Engineer: The target is a rhodanese domain-containing protein from Percomorphaceae, possibly just one domain of it: MAGADSGTVSYEELKQLLANNPNLFLVDVRNKDEWDNGHIPRAIHIQLDTVEAAFSMNPEDFRAKYGVGKPPLDSPNMVFYCRTGKRSAQGLCKVKHMGYVNVRNYPGSYTEWSEREGRGSS
The starting nanobody, numbered sequentially along its chain, is: QVQLVESGGGLVQPGRSLRLSCAASGYSGSFGYMAWYRQAPGKQRELVASIDKYGTAYYADSVKGRFTISRDNGKNTVYLQMNSLKPEDTAVYYCNVGYSEYWGQGTQVTVSS

Modelled complex:
């Protein structure tokens, strides 16, 4: 069981990371159709079944595909989300096994985000 | 090798507009993420606006409705249109691409009443 900062991020903390942390690395592990219908700002799309392949890429290939630098293994600012937190917990487990020891889940995920940010708008 | 050059800052009166530009050189690809941050004296650097390679923009609450971010992928250039400027917008504005990978040297924006 992880410690007090044990791998989750609240909506309020994610808002603060978006506002104040240029090192935030935010991964949406949902399917492409979900991504196309709306996603969290700054997120990059790495569908769950491709997560291991993505984080196995050398840094140059990662940058070419995603347009951002591959995070270092000790990055304290990697956050995964999906629709409701379940798929992102699976993706998080995969990258932790690869050595990304500080990765966190946003369990409220896109369901909470969309509700808080744009309730009723579409 | 990659260099970011901001331009368009200056001294303006409240209520006026400025347009910032940031051109990236030394990079042949397209950035997946481009953003503007600002830092006022004695304060933390904060995100002002960002735009991803799909055109999705995000704005800090303090600038929403007044600032517009856009990008020209063919020129690796990001813009910030700043309307209805207020004294609290006074800061050095920094261009940022590739999340924390590359930063410009900053351009000063001063809004003086």
């Amino acid at each position: 069981m992880a410690g007090a900062d044990s791998g989750t991020v609240s909506y309020e903390e994610l808002k603060q990371l978006l506002a104040n942390n240029p090192n935030l690395f935010l991964v949406d592990v949902r399917n492409k159709d979900e991504w196309d219908n709306g996603h969290i700002p700054r997120a990059i799309h790495i569908q769950l079944d491709t997560v291991e392949a993505a984080f196995s890429m050398n840094p140059e290939d990662f940058r070419a595909k995603y347009g951002v630098g591959k995070p270092p293994l000790d990055s304290p600012n990697m956050v995964f989300y999906c629709r409701t937190g379940k798929r992102s917990a699976q993706g998080l487990c995969k990258v932790k096994h690869m050595g990304y020891v500080n990765v966190r889940n946003y369990p409220g995920s896109y369901t909470e985000w969309s509700e808080r940010e744009g309730r009723g708008s579409s | 090798q990659v260099q970011l050059v901001e331009s368009g800052g200056g001294l303006v009166q409240p209520g006026r507009s400025l347009r910032l530009s940031c051109a990236a050189s030394g990079y042949s690809g397209s950035f997946g993420y481009m953003a503007w941050y600002r830092q006022a004296p004695g304060k933390q650097r904060e995100l002002v606006a960002s735009i991803d390679k799909y055109g999705t923009a995000y704005y800090a609450d303090s600038v929403k409705g007044r600032f517009t971010i856009s990008r020209d992928n063919g020129k690796n250039t990001v813009y910030l249109q700043m309307n209805s400027l207020k004294p609290e917008d006074t800061a050095v504005y920094y261009c940022n691409v590739g999340y924390s990978e590359y930063w410009g040297q900053g351009t000063q924006v001063t809004v003086s009443s």

Analyst: All structures and binding changes here are computed, not measured.

Engineer: The first step changes the binder's tyrosine 58 to glutamate in CDR2 and glutamate 101 to aspartate in CDR3. What happens?

Analyst: The pair scores below the starting design, which stays the parent. Neither design has a reliably placed binding mode, so contacts cannot explain the difference.

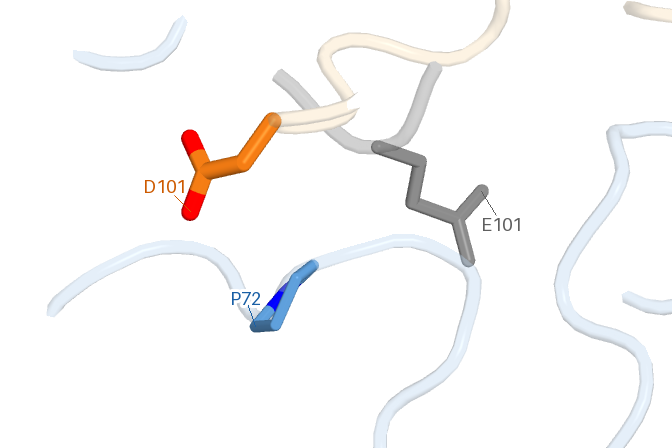
Glutamate 101 to aspartate near target Pro72, with the old binder laid onto the new pose; close-ups show the old side chain gray, the new one orange and target residues blue. Each close-up shows one of several predicted models, with close polar atoms joined by dashes; the text goes by what most predictions agree on, which may be fewer bonds.

Engineer: What about serine 30 to glutamate with tyrosine 33 to serine, both in CDR1?

Analyst: Predicted affinity is essentially unchanged, and neither edit is kept. Glu30 only grazes the target's Gly67, and Ser33 finds no consistent partner.

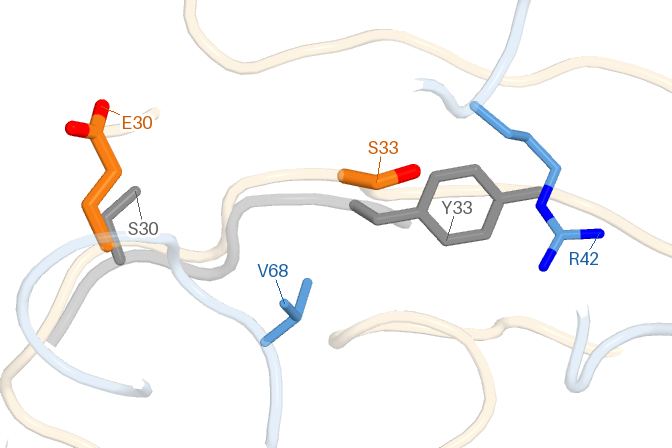
Tyrosine 33 to serine and serine 30 to glutamate, with target Arg42 and Val68.

Engineer: And tyrosine 27 to tryptophan, also in CDR1?

Analyst: It scores level with the parent, so Tyr27 stays. The tryptophan rests against the target's Arg63, as aromatic rings often do with arginine, but brings no net gain.

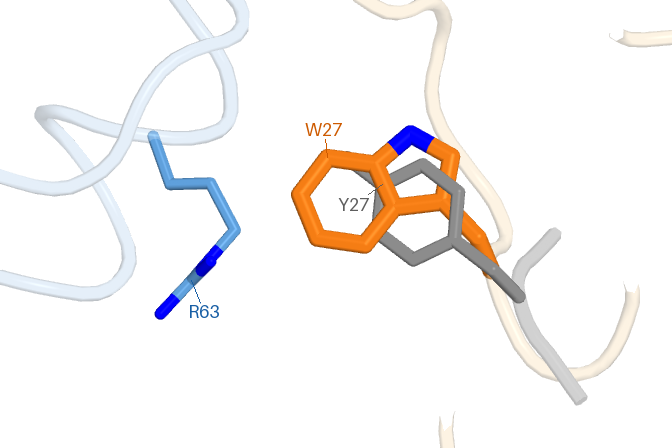
Tyrosine 27 to tryptophan, with target Arg63.

Engineer: How does tyrosine 58 to lysine fare?

Analyst: It is predicted to impair binding and is dropped. The pose remains uncertain. Both charges have now appeared here in poorer designs, which may reflect a preference for the ring, though only lysine is tested alone.

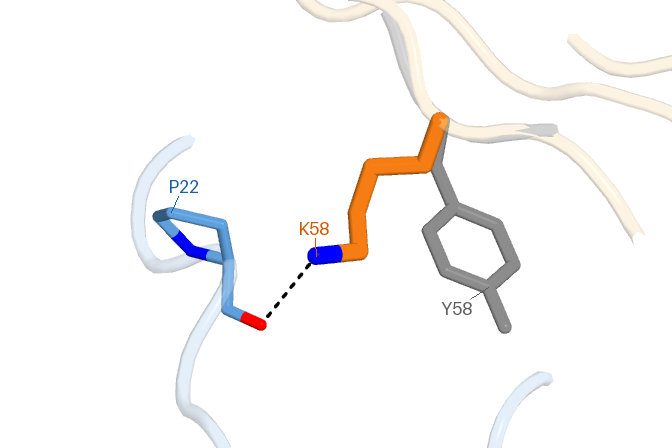
Tyrosine 58 to lysine near target Pro22, with the old binder laid onto the new pose.

Engineer: Next is glycine 32 to alanine with tyrosine 33 to asparagine, in CDR1.

Analyst: Predicted affinity increases, and this becomes the parent. A defined pose emerges: Ala32 sits against the target's Gly67, their backbones hydrogen bonded, while Asn33 meets the target's Arg42. Alanine may steady the loop, and asparagine may fit where tyrosine is too bulky, but the edits cannot be credited separately.

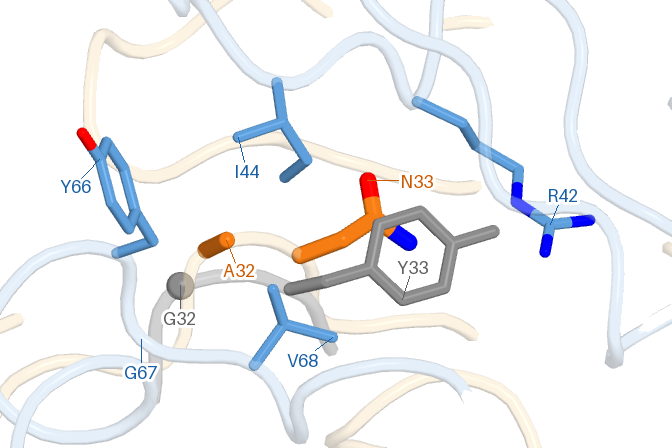
Glycine 32 to alanine and tyrosine 33 to asparagine, with target Arg42, Ile44, Tyr66, Gly67 and Val68.

Engineer: What does tyrosine 99 to leucine do in CDR3?

Analyst: It is predicted to bind more tightly, and Leu99 is carried forward. The tyrosine contacts the target's Phe25, Arg42, Ile44 and Val68 and hydrogen bonds to the Arg42 backbone. Leucine retains just Phe25 and Val68. This largely hydrophobic patch seems to value a compact, nonpolar fit over extra contacts.

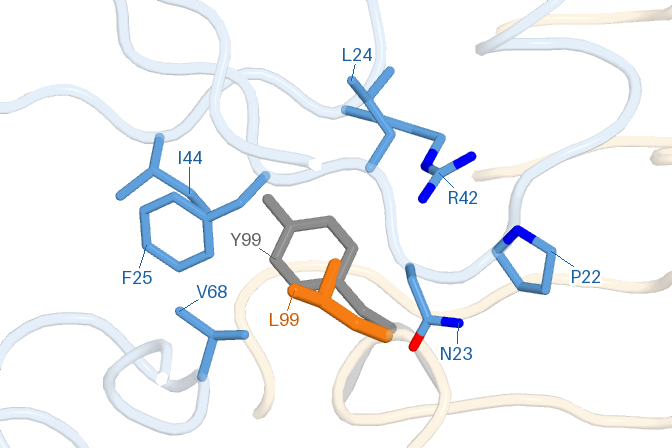
Tyrosine 99 to leucine, with target Phe25, Arg42, Ile44 and Val68.

Engineer: Suppose we change phenylalanine 31 to tyrosine in CDR1 and tyrosine 58 to asparagine.

Analyst: That scores far below the parent and is discarded. In the parent, Phe31 skims the target's Gly67 and Tyr58 lies against its Pro41; after the edits, the pose becomes unreliable. Losing the ring against proline is a plausible cause, though the new hydroxyl at 31 could also matter.

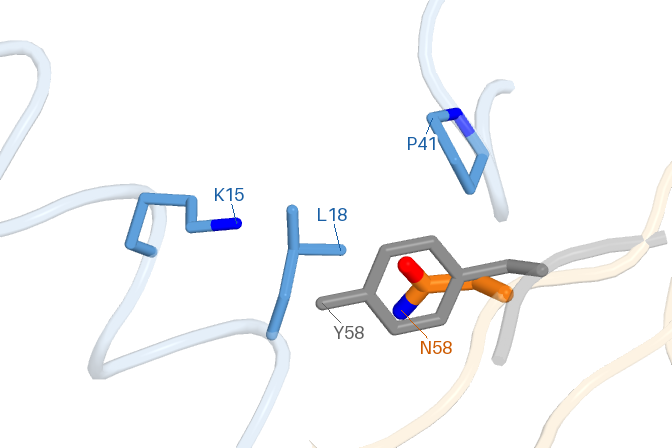
Tyrosine 58 to asparagine, with target Lys15, Leu18 and Pro41.

Engineer: And serine 50 to glutamine in CDR2, with leucine 99 to tryptophan?

Analyst: Predicted affinity decreases sharply, so the parent stands. Ser50 lightly touches the target's Arg42, and Leu99 its usual partners Phe25 and Val68, but the variant has no dependable pose. Both replacements are larger, so either might crowd the interface.

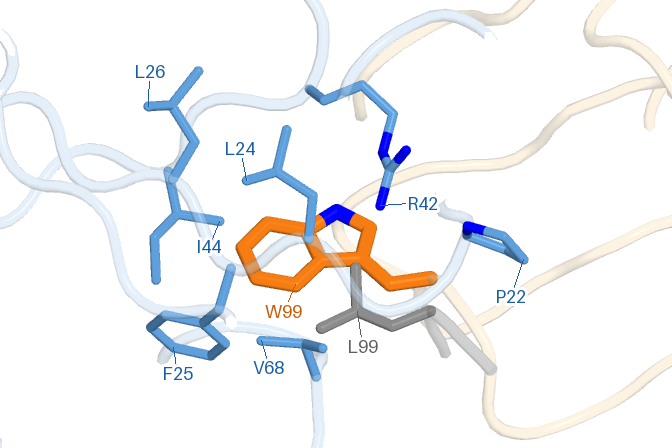
Leucine 99 to tryptophan, with target Phe25, Arg42, Ile44 and Val68.

Engineer: What about threonine 56 to serine in CDR2, with leucine 99 to tyrosine?

Analyst: This design is predicted to bind more weakly and is set aside. Either residue at 56 only brushes the target's His39. Tyr99 regains the target's Arg42, including the backbone hydrogen bond, and Ile44, but loses Phe25. The earlier comparison at 99 makes tyrosine the likelier cause.

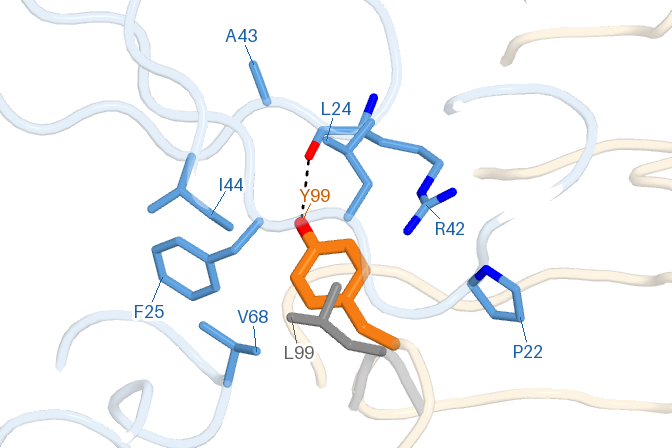
Leucine 99 to tyrosine, with target Phe25, Arg42, Ile44 and Val68.

Engineer: How about tyrosine 54 to glutamate, in CDR2?

Analyst: It scores above the parent and replaces it. Both side chains make only glancing contact with the target's Trp35, so local contacts do not explain the gain. Elsewhere, the binder's Tyr102 gains a hydrogen bond to the target's Arg63, perhaps through a shift in pose.

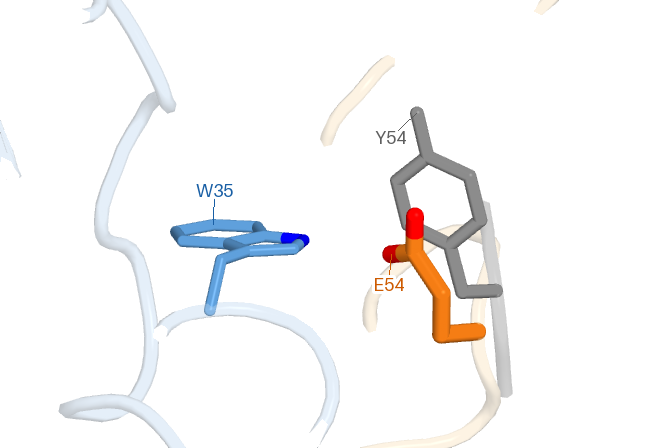
Tyrosine 54 to glutamate, with target Trp35.

Engineer: Now take alanine 32 to glutamine with threonine 56 to phenylalanine.

Analyst: Together they are predicted to improve binding, and both are kept. Gln32 preserves the contact and backbone hydrogen bond with the target's Gly67 and also reaches Ile44. Phe56 covers the target's Gly38 as well as His39, a surface that plausibly suits a flat ring. The binder's Tyr37 and Ser50 also settle against the target's Arg42, and Tyr58 hydrogen bonds to its Lys15. Each edit's share is unknown.

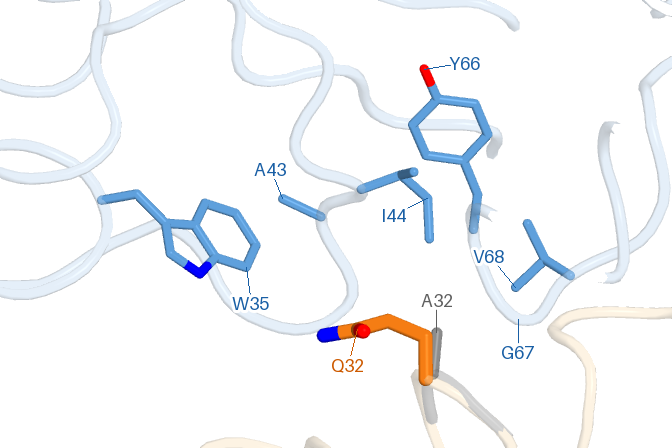
Alanine 32 to glutamine, with target Ile44, Tyr66, Gly67 and Val68.

Engineer: What comes of tyrosine 27 to tryptophan with asparagine 33 to tryptophan?

Analyst: The pair scores well below the parent and is not kept. Position 27 stays against the target's Arg63. Trp33 extends beyond Arg42 to the target's His39 and Pro41 and hydrogen bonds to its Ala43 backbone. However, the binder's Gln32, Ser50 and Glu54 lose their packing with Gly67, Arg42 and Trp35, respectively. Since Trp27 alone is neutral in an earlier parent, I suspect Trp33 displaces its neighbors.

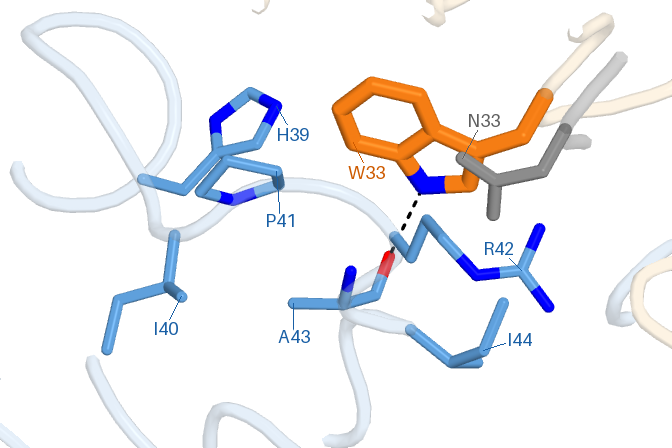
Asparagine 33 to tryptophan, with target His39, Pro41, Arg42 and Ala43.

Engineer: And serine 100 to threonine, in CDR3?

Analyst: Predicted affinity decreases, so Ser100 stays. Serine lies against the target's Pro22 and Asn23, while threonine keeps only Asn23. The branched side chain may fit this loop less well, even though the binder's Glu101 gains contact with the target's Gly69.

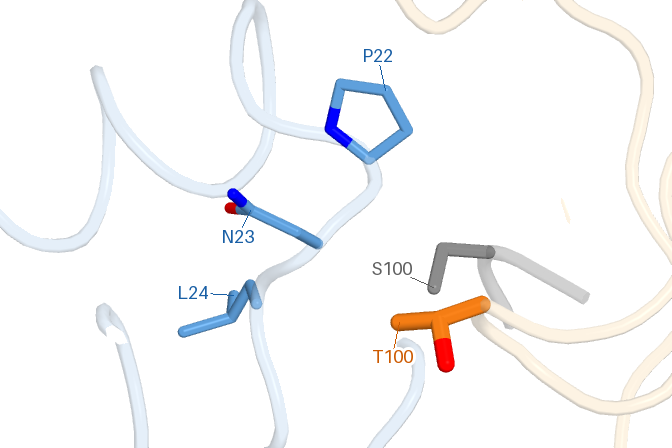
Serine 100 to threonine, with target Pro22, Asn23 and Leu24.

Engineer: What does leucine 99 to tyrosine do by itself in this parent?

Analyst: It is predicted to bind much more weakly, and leucine is retained. Leu99 now contacts the target's Phe25, Arg42, Ile44 and Val68. Tyrosine keeps these, adding Leu24 and the hydrogen bond to the Arg42 backbone. But the binder's Tyr37 and Ser50 lose their packing with Arg42, and Asn96 loses its hydrogen bond to it. The ring appears to disturb the residues surrounding that arginine.

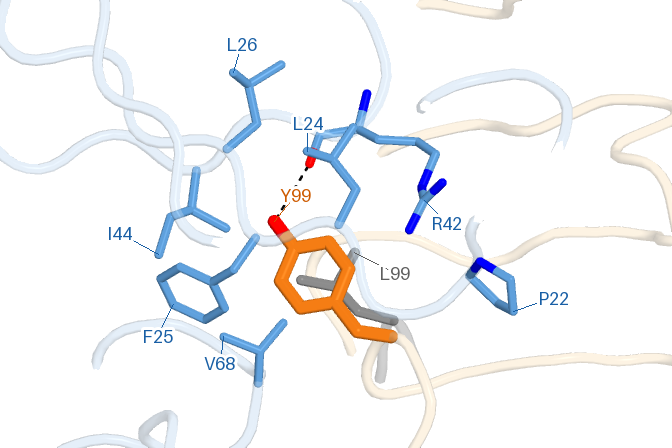
Leucine 99 to tyrosine, with target Leu24, Phe25, Arg42, Ile44 and Val68.

Engineer: What about serine 50 to leucine?

Analyst: That is predicted to impair binding severely, so it is dropped. Leucine adds the target's Pro41 to the Arg42 contact, and the binder's Ser100 gains a backbone hydrogen bond with the target's Pro22. Yet the binder's Gln32 loses packing with Gly67, Tyr37 with Arg42, and Leu99 with Ile44. Together with the glutamine design, this suggests little spare room at 50.

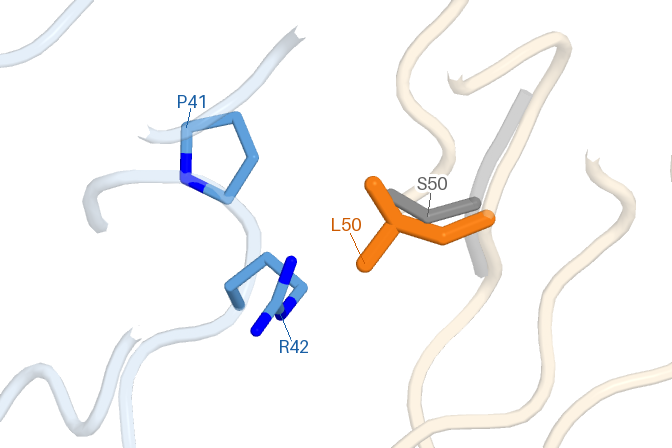
Serine 50 to leucine, with target Pro41 and Arg42.

Engineer: And serine 30 to asparagine?

Analyst: Predicted affinity holds steady, and the parent is unchanged. Both residues merely skim the target's Gly67, so this position appears peripheral.

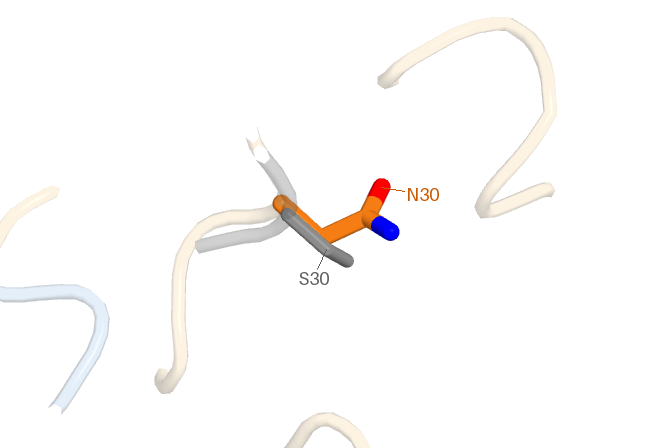
Serine 30 to asparagine, with no target residue close enough to be drawn.

Engineer: How does asparagine 33 to tryptophan fare with serine 100 to threonine?

Analyst: It scores far below the parent, and neither edit is kept. Trp33 again spreads from the target's Arg42 to His39, Pro41 and the Ala43 backbone, while Thr100 again loses Pro22. Threonine alone costs less, so tryptophan probably adds to the penalty despite its broader contact.

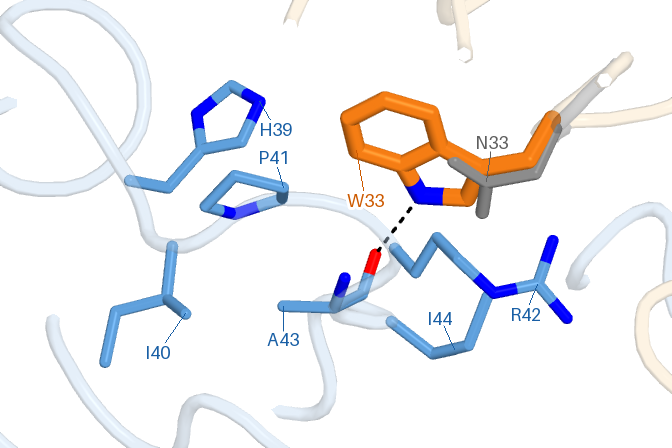
Asparagine 33 to tryptophan, with target His39, Pro41, Arg42 and Ala43.

Engineer: What about glycine 98 to glutamine, in CDR3?

Analyst: Predicted affinity decreases greatly, so Gly98 remains. Glycine hardly reaches the target's Val68, whereas glutamine presses against it and hydrogen bonds to the Arg42 backbone. The binder's Asn33 also gains a hydrogen bond to the target's Ala43 backbone. However, the binder's Gln32 loses packing with Ile44 and Gly67, and Tyr37 with Arg42. A side chain here may take space that CDR1 needs.

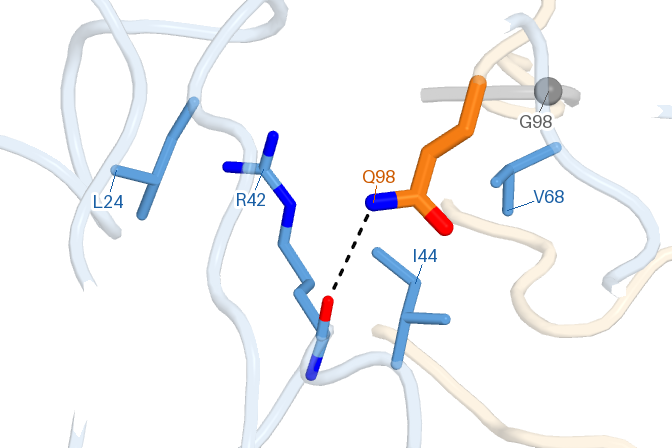
Glycine 98 to glutamine, with target Leu24, Arg42, Ile44 and Val68.

Engineer: And glutamate 54 to tyrosine?

Analyst: The reversal is predicted to bind far more weakly, so Glu54 stays. Both residues lie against the target's Trp35. With tyrosine, the binder's Tyr27 gains a hydrogen bond to the target's Arg63 backbone, but Tyr37 loses packing with Arg42, and the hydrogen bonds from Tyr58 to Lys15 and Asn96 to Arg42 disappear. The effect seems to spread through the pose, for reasons the local contact leaves unclear.

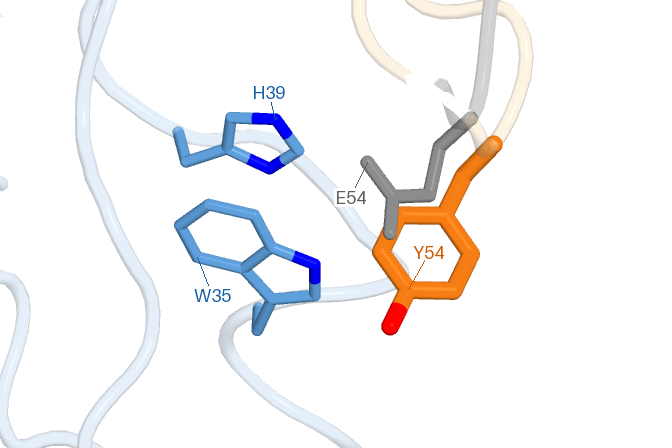
Glutamate 54 to tyrosine, with target Trp35 and His39.

Engineer: Which design is best overall?

Analyst: The current parent, which carries Gln32, Asn33, Glu54, Phe56 and Leu99. It scores far above the start and has a confidently predicted interface: QVQLVESGGGLVQPGRSLRLSCAASGYSGSFQNMAWYRQAPGKQRELVASIDKEGFAYYADSVKGRFTISRDNGKNTVYLQMNSLKPEDTAVYYCNVGLSEYWGQGTQVTVSS

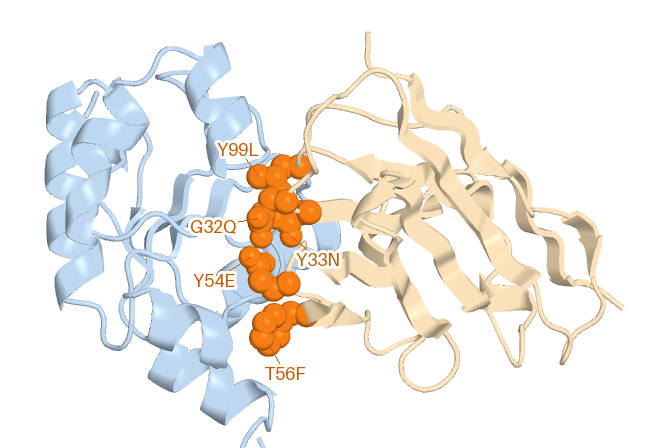
The final complex, with the target pale blue, the binder pale orange and side chains that differ from the start as orange spheres.

Engineer: What does this target want from a binder?

Analyst: The predictions favor a close fit around the target's Arg42, supplied by the binder's Asn33, Tyr37, Leu47, Ser50, Asn96 and Leu99. They prefer a compact hydrophobic side chain at 99 against the target's Phe25, Ile44 and Val68, serine at 50 and 100, glycine at 98, and glutamate over tyrosine at 54.

They also favor keeping Tyr58 against the target's Pro41 and Lys15. Gln32, with its backbone bond to the target's Gly67, and Phe56, over Gly38 and His39, are supported as a pair. The modelled interface further includes the binder's Asp52 hydrogen bonding to His39, Glu101 forming a salt bridge with Arg63, and framework contacts along the target's Leu18 to Pro22, though no step isolates these. Positions 27 and 30 tolerate the replacements tried.

What the predictions disfavor is extra bulk at 50, 98, 99 and probably 33. Larger side chains there can gain contacts of their own while costing their neighbors theirs.